# Mutating a minibinder against Endonuclease III

The target was bacterial Endonuclease III: MASKKKQVSAPRPPSPKVKERAAQVVQRLSRAIPDPHVELHFENPWQLLVAVILSAQSTDRMVNSVMPKLLEKWPDARALAAAPQEEVEVVIKSTGFFRNKAKAIREMSRILVERFDGQVPKTMEEMLELPGVARKTANVVLGVAYKVAAGIPVDTHAMRVSQRLGLTRHTDPVKIEAALCALFPQREWTRMGHRFVLHGRHVCTARAPRCRQCPLNEICPSAMEEPEGTWQARADAEAREMESRAEPFHRAG

The starting minibinder: QRLSLAERIQRLLEAARREFEDMFESGGARDWYESFGFPPRDRDDVRRERERNRDRDRDRNREYDRQMREEFEALIRWRFRQDLRELLRAEERR

Folding the sequences together gives this model.
């Protein structure tokens, strides 16, 4: 069973070098993305929570096009909890992965009605009891809808950006969150999480990151420009370049 | 056993390639990708794809797999670069 309900553990103190880089990251990304915001449309915390669940492996634009149709049929948690699975599937189909998404939003809504008086709860522990709600989703909803900075939302964009910036070596989202929380002031957690997502989506992409346009270029230990290719070809080129530049290679025997 | 620096770099590269291939063949890359809180890929969709909107659901699953592959490749490449940096720092201290 997944460990999505675990709380963020206390991180080890970061090195002074990493703390200095983190401060520069905050400064530069705040300047580049001064007012980050979720692109999802919502009027209350429940609507936001539904939208965030539907947004997995989809686009905010697609979710925004579906939500009005969903809300016309099932305007609140009580209505959606009682909704037939197949009818919900039809309405949200264009967001992809719709069978599991329909199950998640229906069951999440049912639990809200049964245990939380139809209201989205305000603590991480309670949020994690909801189906389809991992720490990333909970951090977004708590931070955006309730202004509660319980942690930093971490998706794969945030992971990639934070790793490339040398802020963490972890590959586990819970550990990544803990490491980032130790580096940034709590008041910045929600905004920095969203800045990392936007930066990773539009600049620091998985393939061919746009390092020339990156405001973090001068402080990024991973900054580079690479042509597209297989990872093997890129790795081979890097290995040959490092070998050719390091005269001591011949001494290491 | 003492290897030349070039041989050690080649072993790092081979290990990275092997991990990438093993994780994809085992489904481990998908498990890792899904640990970021996404609903899992709809495995029952295979049956539904054959019955209803087969082509659209198939295209969406291909796009999911492509994104997952890209993210995992980026991770493995980054780890190789970090391991290479550490290896070269250790060599400079000698």
């Amino acid at each position: 069973m997944a460990s999505k309900k675990k709380q963020v553990s206390a991180p080890r103190p970061p090195s002074p070098k990493v703390k200095e880089r983190a401060a520069q990251v905050v400064q530069r990304l705040s300047r580049a993305i001064p007012d980050p915001h979720v692109e999802l449309h919502f009027e209350n915390p429940w609507q936001l929570l539904v939208a965030v669940i539907l947004s997995a492996q989809s686009t905010d634009r697609m979710v925004n096009s579906v939500m009005p149709k969903l809300l016309e049929k099932w305007p609140d948690a009580r209505a959606l909890a009682a909704a037939p699975q197949e009818e919900v599937e039809v309405v949200i189909k264009s967001t992809g992965f719709f069978r599991n998404k329909a199950k998640a939003i229906r069951e999440m809504s049912r639990i809200l009605v049964e245990r939380f008086d139809g209201q989205v709860p305000k603590t991480m522990e309670e949020m994690l009891e909801l189906p389809g709600v991992a720490r990333k989703t909970a951090n977004v909803v708590l931070g955006v809808a309730y202004k509660v900075a319980a942690g930093i939302p971490v998706d794969t964009h945030a992971m990639r950006v934070s790793q490339r910036l040398g802020l963490t070596r972890h590959t586990d989202p819970v550990k990544i969150e803990a490491a980032l929380c130790a580096l940034f002031p709590q008041r910045e957690w929600t905004r920095m999480g969203h800045r990392f997502v936007l930066h990773g989506r539009h600049v620091c992409t998985a393939r061919a990151p746009r390092c020339r346009q990156c405001p973090l270029n001068e402080i990024c230990p991973s900054a580079m420009e690479e042509p597209e290719g297989t990872w093997q070809a890129r790795a081979d080129a890097e290995a040959r370049e490092m070998e050719s530049r390091a005269e001591p290679f011949h001494r290491a025997g | 056993q003492r290897l030349s620096l070039a041989e050690r770099i080649q072993r790092l590269l081979e290990a990275a390639r092997r991990e990438f291939e093993d994780m994809f063949e085992s489904g481990g890359a998908r498990d890792w990708y899904e640990s970021f809180g996404f609903p899992p890929r709809d495995r029952d969709d295979v049956r539904r794809e054959r019955e209803r909107n087969r082509d659209r659901d198939r295209d969406r699953n291909r796009e999911y797999d492509r994104q997952m592959r890209e993210e995992f490749e980026a991770l493995i490449r980054w780890r190789f670069r970090q391991d290479l940096r550490e290896l070269l720092r250790a060599e400079e201290r000698r």

All structures and binding effects described here were computed; none were measured.

## Trial 1: A6L + R48D

In the binder's first helix, A6 had no consistent contact with the target. R48, in helix 3, sat near another positive charge, the target's R99. Predicted affinity for the A6L + R48D variant went down sharply, so the starting design remained the running best.

The variant could not be placed on the target with confidence. Replacing a repulsive arginine with aspartate looked reasonable on charge alone, but without a reliable structure, neither mutation could be singled out as the cause.

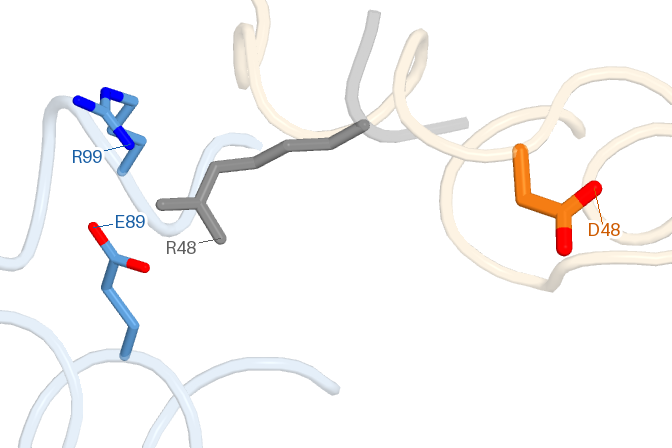
R48D near target E89 and R99, with the variant laid onto the earlier design's pose; the old side chain is gray, the new one orange and the target's residues blue. The close-ups each come from a single predicted structure, whose polar contacts are dashed; the text follows the consensus of the predictions, so the two can differ.

## Trial 2: R81L

The binder's R81, in helix 4, lay against target M224 and formed a salt bridge with target E226. Applied to this binder, R81L was predicted to be highly detrimental to binding, and it was dropped.

Again, no trustworthy binding arrangement emerged. Leucine is hydrophobic but cannot pair with a glutamate, so the missing charge may have mattered.

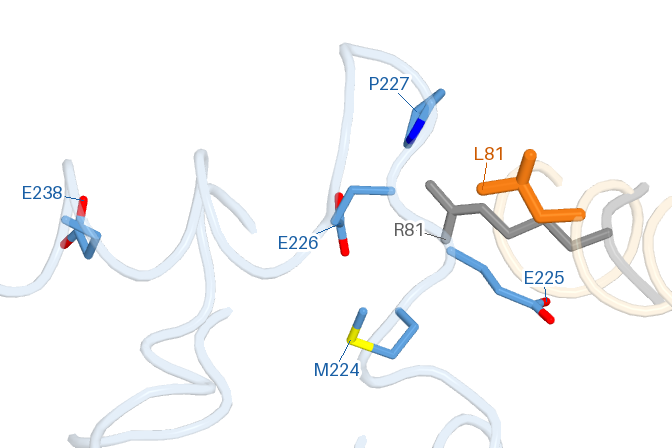
R81L with target M224, E225, E226, P227 and E238.

## Trial 3: R77Y

One turn earlier in helix 4, the binder's R77 only grazed target T230. Once R77Y was made, the binder was predicted to grip the target much more tightly, and the variant became the running best.

Y77 rested against target R234 and A235 and hydrogen-bonded to target E238. Tyrosine probably suited this helix because it offered both a flat ring for packing and a hydroxyl for the acid.

The whole binder also shifted. Its R17 gained a salt bridge to target D236, and its I76 met target W231. Meanwhile, binder Y33 lost its hydrogen bond to target Q57, binder R41 left target F97, and binder R48 moved away from target R99. Some of the benefit may have come from this repositioning.

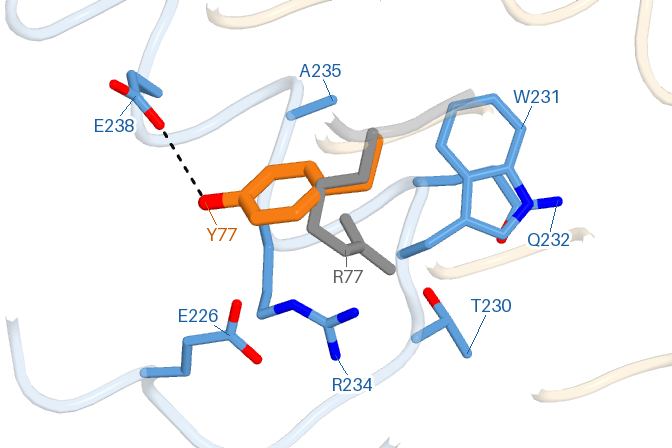
R77Y among target residues including T230, R234, A235 and E238.

## Trial 4: A6S

In the shifted arrangement, the binder's A6 touched target E243. I'd call A6S neutral for predicted binding, and it was not kept.

Serine preserved the contact and added a hydrogen bond to E243, while binder Y33 settled against target Q57. A new hydrogen bond may earn little when both partners could just as well bond to water.

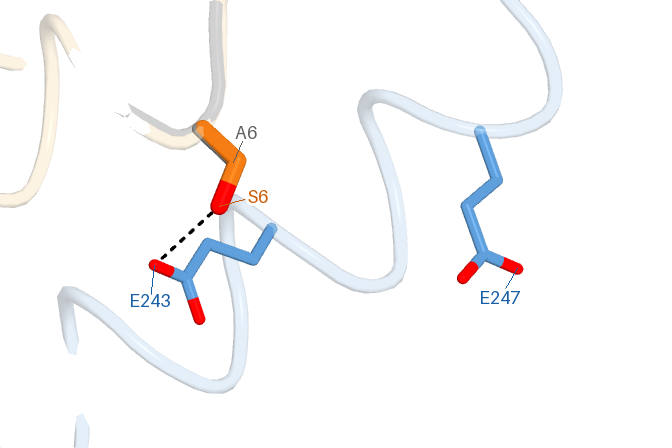
A6S beside target E243 and E247.

## Trial 5: Q10N

The binder's Q10, a turn further along helix 1, hydrogen-bonded to the same target glutamate, E243. The modelled grip of the Q10N variant neither tightened nor loosened, and glutamine stayed.

Asparagine, shorter by one carbon, made no lasting contact. Together with A6S, this suggested that hydrogen bonds to E243 counted for little.

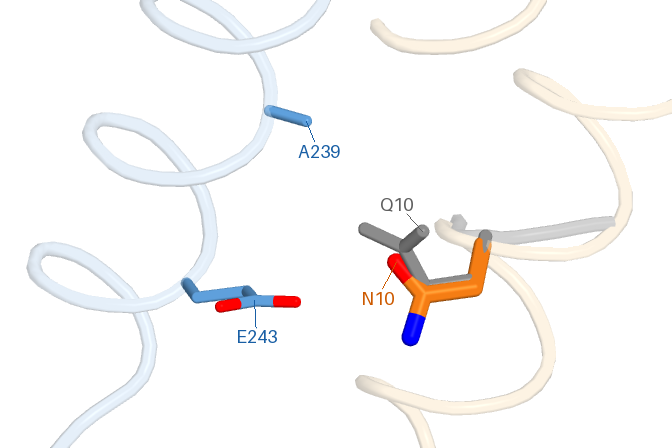
Q10N with target A239 and E243.

## Trial 6: E73Y

The binder's E73, in helix 4, leaned on target W231. Variant E73Y, scored against the target, showed a large loss in predicted affinity and was discarded.

The tyrosine touched target T230 and W231 and hydrogen-bonded to the backbone of W231, but binder L13 came off target D236. The bulky ring may have disturbed the seating of helix 1, although the contacts did not explain so large a drop.

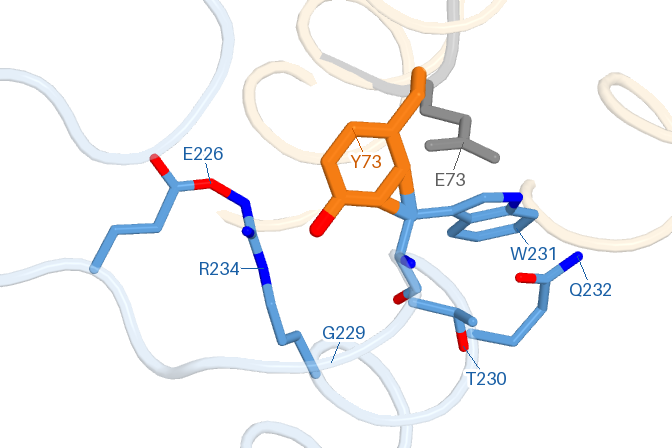
E73Y among target residues including T230, W231 and Q232.

## Trial 7: Y33D

In helix 2, the binder's Y33 sat against target T156. Predicted affinity for the Y33D variant went down, so tyrosine was retained.

Aspartate touched and hydrogen-bonded to target Q57, and binder W32 moved against T156. However, W32 lost its hydrogen bond to the backbone of target T171, binder L75 left that same threonine, and binder D83 lost its salt bridge to target R169. Removing the ring seemed to unsettle contacts well beyond the mutation.

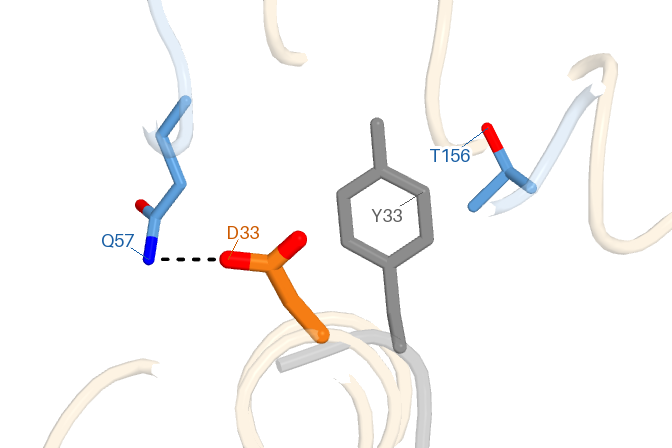
Y33D with target Q57 and T156.

## Trial 8: R52M + D83W

The binder's R52, in helix 3, pressed against target R99 despite their matching charges. D83, in helix 4, formed a salt bridge with target R169. Applied to this binder, R52M + D83W was predicted to be severely detrimental, and neither mutation was kept.

The prediction gave no dependable complex. Trading a salt bridge for a bulky tryptophan was a plausible cause, but its effect could not be separated from that of R52M.

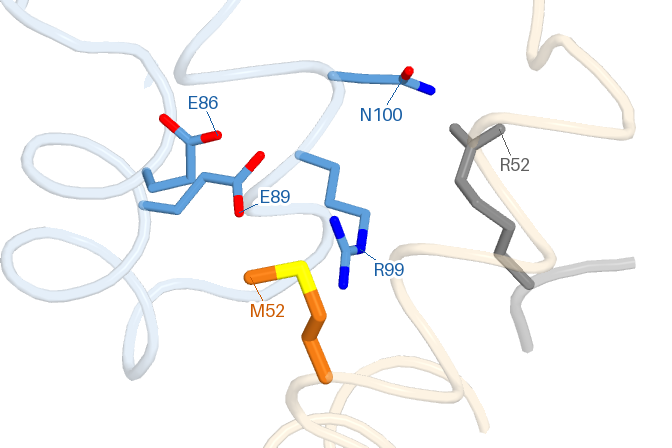
R52M near target E86, E89, R99 and N100, with the variant laid onto the earlier design's pose.

## Trial 9: E70Y + Y77N

Both positions lay in the binder's helix 4. E70 only brushed target A206 and R207, whereas Y77 engaged target R234, A235 and E238. Once E70Y + Y77N was made, the binder was expected to hold the target more loosely than the running best did, and the pair was rejected.

Y70 lay along R207 and hydrogen-bonded to it, but N77 reached only target W231. Binder L13 and R17 both lost target D236, and the bridge from binder D83 to target R169 broke. Given trial 3, losing the tyrosine at 77 was the likelier cause, though E70Y was never tested alone.

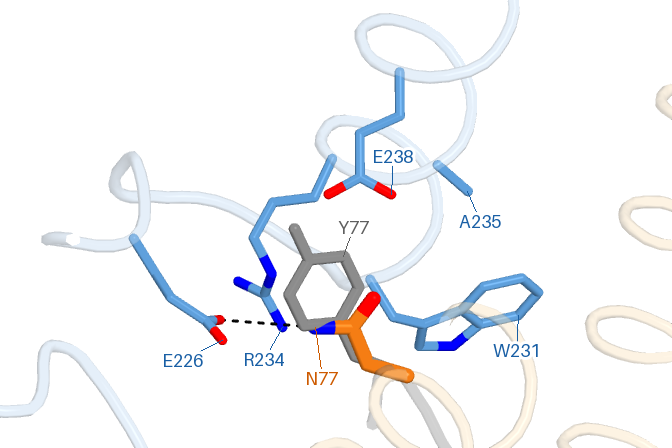
Y77N with target E226, W231, R234, A235 and E238.

## Trial 10: R56S + L75I

The binder's R56, in helix 3, had no regular partner on the target, while L75, in helix 4, rested on target T171. I'd call R56S + L75I a loser for predicted binding, and the running best stood.

S56 also stayed clear of the target, and I75 lay against target M159 and Q163 instead of T171. Isoleucine branches closer to the backbone and may have fitted less well. Serine also favors helices less than arginine does, so either mutation could have contributed.

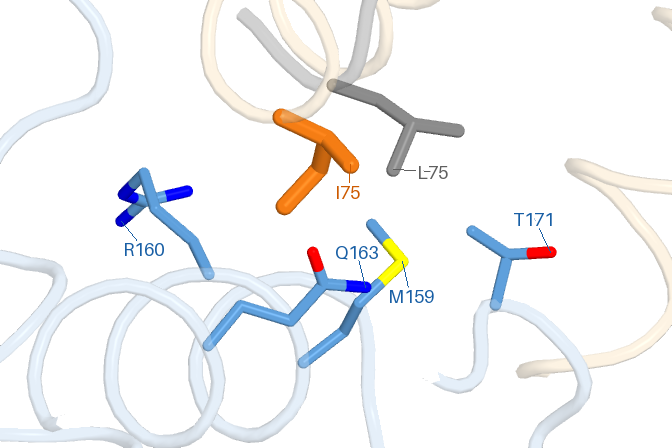
L75I with target M159, R160, Q163 and T171.

## Trial 11: E73Q + L84V

Along the binder's helix 4, E73 contacted target W231 and L84 contacted target M242. The predicted grip of the E73Q + L84V variant loosened, so both original residues stayed.

Glutamine still lay against W231, but the shorter valine scarcely reached M242. Poorer hydrophobic packing was a natural explanation, although the lost charge at 73 may have mattered too.

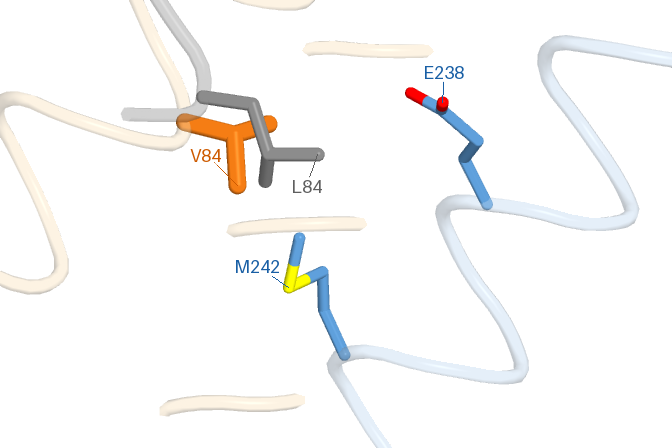
L84V beside target E238 and M242.

## Trial 12: G37Y + N53D

The binder's G37, at the end of helix 2, made only glancing contact with target A56. N53, in helix 3, had no persistent contact. Variant G37Y + N53D, scored against the target, showed a large gain in predicted affinity and became the running best.

Y37 nestled against target A56, Q57, D155 and T156, hydrogen-bonding to both the backbone and side chain of T156. D53 formed a salt bridge with target R99. Nearby, binder Y33 met Q57, and binder R41 and D42 bonded to the backbones of target E129 and G132, respectively. Binder R85 gave up its bond to the backbone of target P221.

The tyrosine apparently filled space that glycine had left empty, while the aspartate complemented a positive charge. This trial alone could not divide the credit.

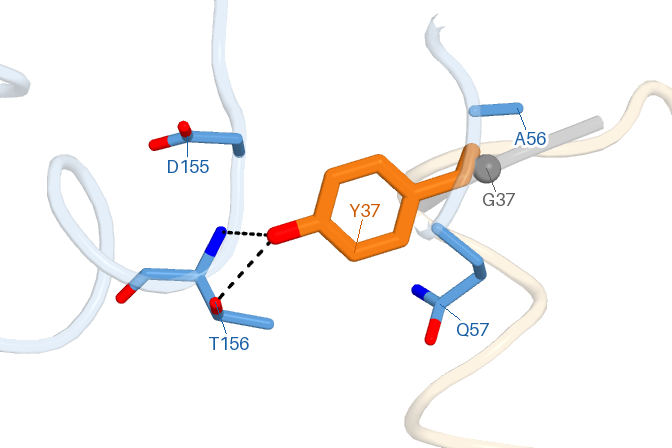
G37Y with target A56, Q57, D155 and T156.

## Trial 13: R2L

R2, in the loop at the start of the binder, had no stable contact with the target. Predicted affinity for the R2L variant stayed the same, and it was not adopted.

Leucine found no partner either, as might be expected away from the interface. Binder Q82 slipped off target R169 at no evident cost.

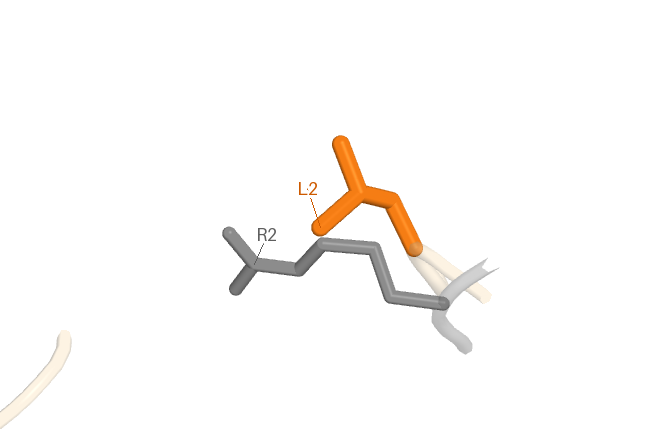
R2L, with the old binder laid onto the new pose and no target residue close enough to draw.

## Trial 14: F20H + D53S

The binder's F20, in helix 1, lay against target W231, and its D53 paired with target R99. Applied to this binder, F20H + D53S was predicted to be neutral, leaving the running best unchanged.

Histidine kept a ring against W231, which binder R17 now also touched, while serine only skimmed R99. Contacts from binder I9, Q10 and Q82 to target M242, E243 and R169, respectively, disappeared. Unless the mutations offset each other, the salt bridge at 53 was dispensable.

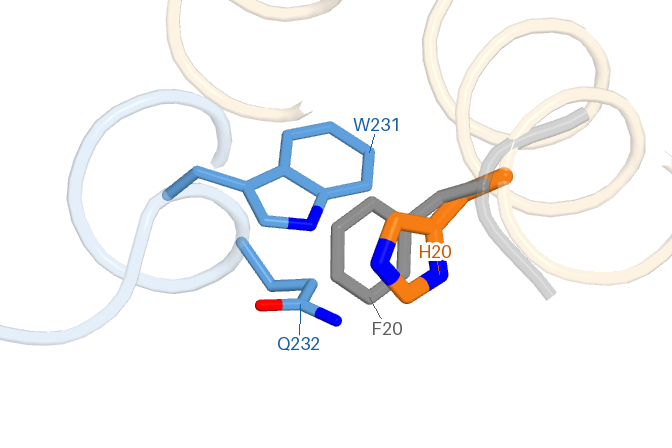
F20H beside target W231 and Q232.

## Trial 15: D53R

This mutation reversed the charge of binder D53, the salt-bridge partner of target R99. Once D53R was made, the binder was predicted to grip about as tightly as the running best did, so aspartate stayed.

Arginine made no sustained contact, and binder E49 also lost its bridge to R99. With serine and arginine both tolerated at 53, G37Y became the more probable source of the gain in trial 12.

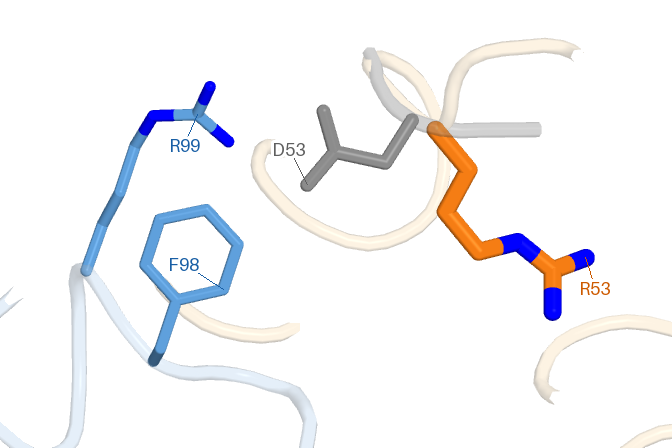
D53R near target F98 and R99.

## Trial 16: F36A

The binder's F36, in helix 2, covered target V154, D155, T156, M159, P173 and I176. I'd call F36A neutral for predicted binding, and it was not carried forward.

Alanine reached only D155 and P173. Binder V46 left target N100 and binder E71 left target M159, while binder R41 and R85 gained hydrogen bonds to the backbones of target L130 and P221. Those bonds may have compensated, but the contacts did not really explain why so much packing could be spared.

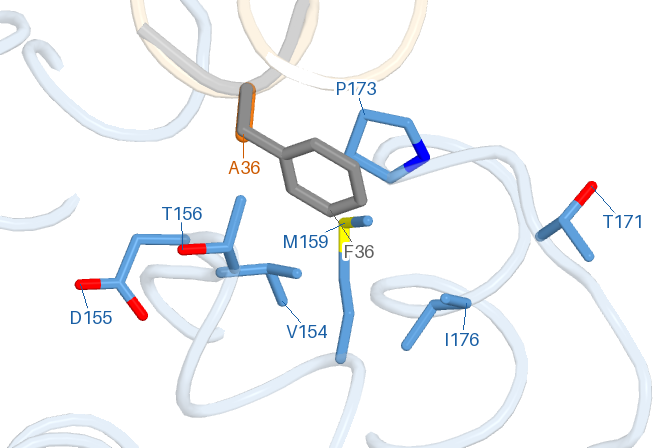
F36A among target residues including D155, T156, M159 and P173.

## The best design

The overall best came from trial 12 and carried R77Y + G37Y + N53D. It was predicted to bind far better than the starting design, with a confidently modelled interface.

Its sequence: QRLSLAERIQRLLEAARREFEDMFESGGARDWYESFYFPPRDRDDVRRERERDRDRDRDRNREYDRQMREEFEALIYWRFRQDLRELLRAEERR

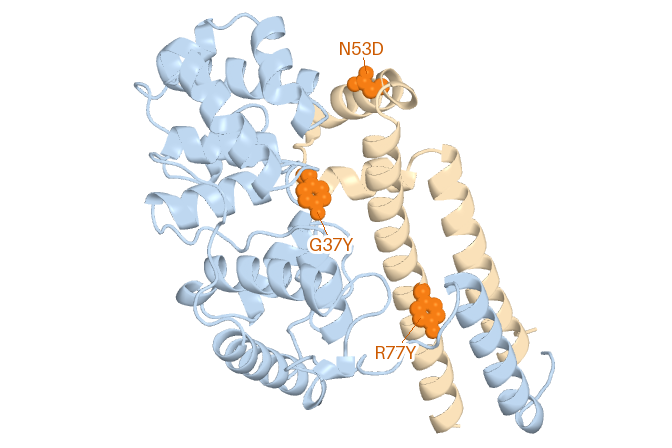
The whole final complex, with the target pale blue, the binder pale orange and the side chains that differ from the start shown as orange spheres.

## What this target wants from a binder

The predictions favored tyrosines that could both pack and hydrogen-bond at two separate sites. The clearest case was binder position 77, against target R234, A235 and E238. The other, supported less directly, was position 37, against target A56, Q57, D155 and T156.

Around those sites, they favored keeping the binder's Y33 over a small acid, E73 over a bulky ring, and a positive side chain at 81, which paired with target E238 in the final design. Evidence from paired mutations also leaned toward leucines at binder positions 75 and 84, facing target T171 and M242, and an acid at 83 for target R169.

Binder positions 2, 10, 20, 36 and 53 tolerated the replacements tried, as did serine at 6. The predictions gave no reason to chase hydrogen bonds to target E243 or salt bridges to target R99. They argued against replacing the charged residues at binder positions 73 and 81, and perhaps 83, with hydrophobic or aromatic ones, even where that added local contact.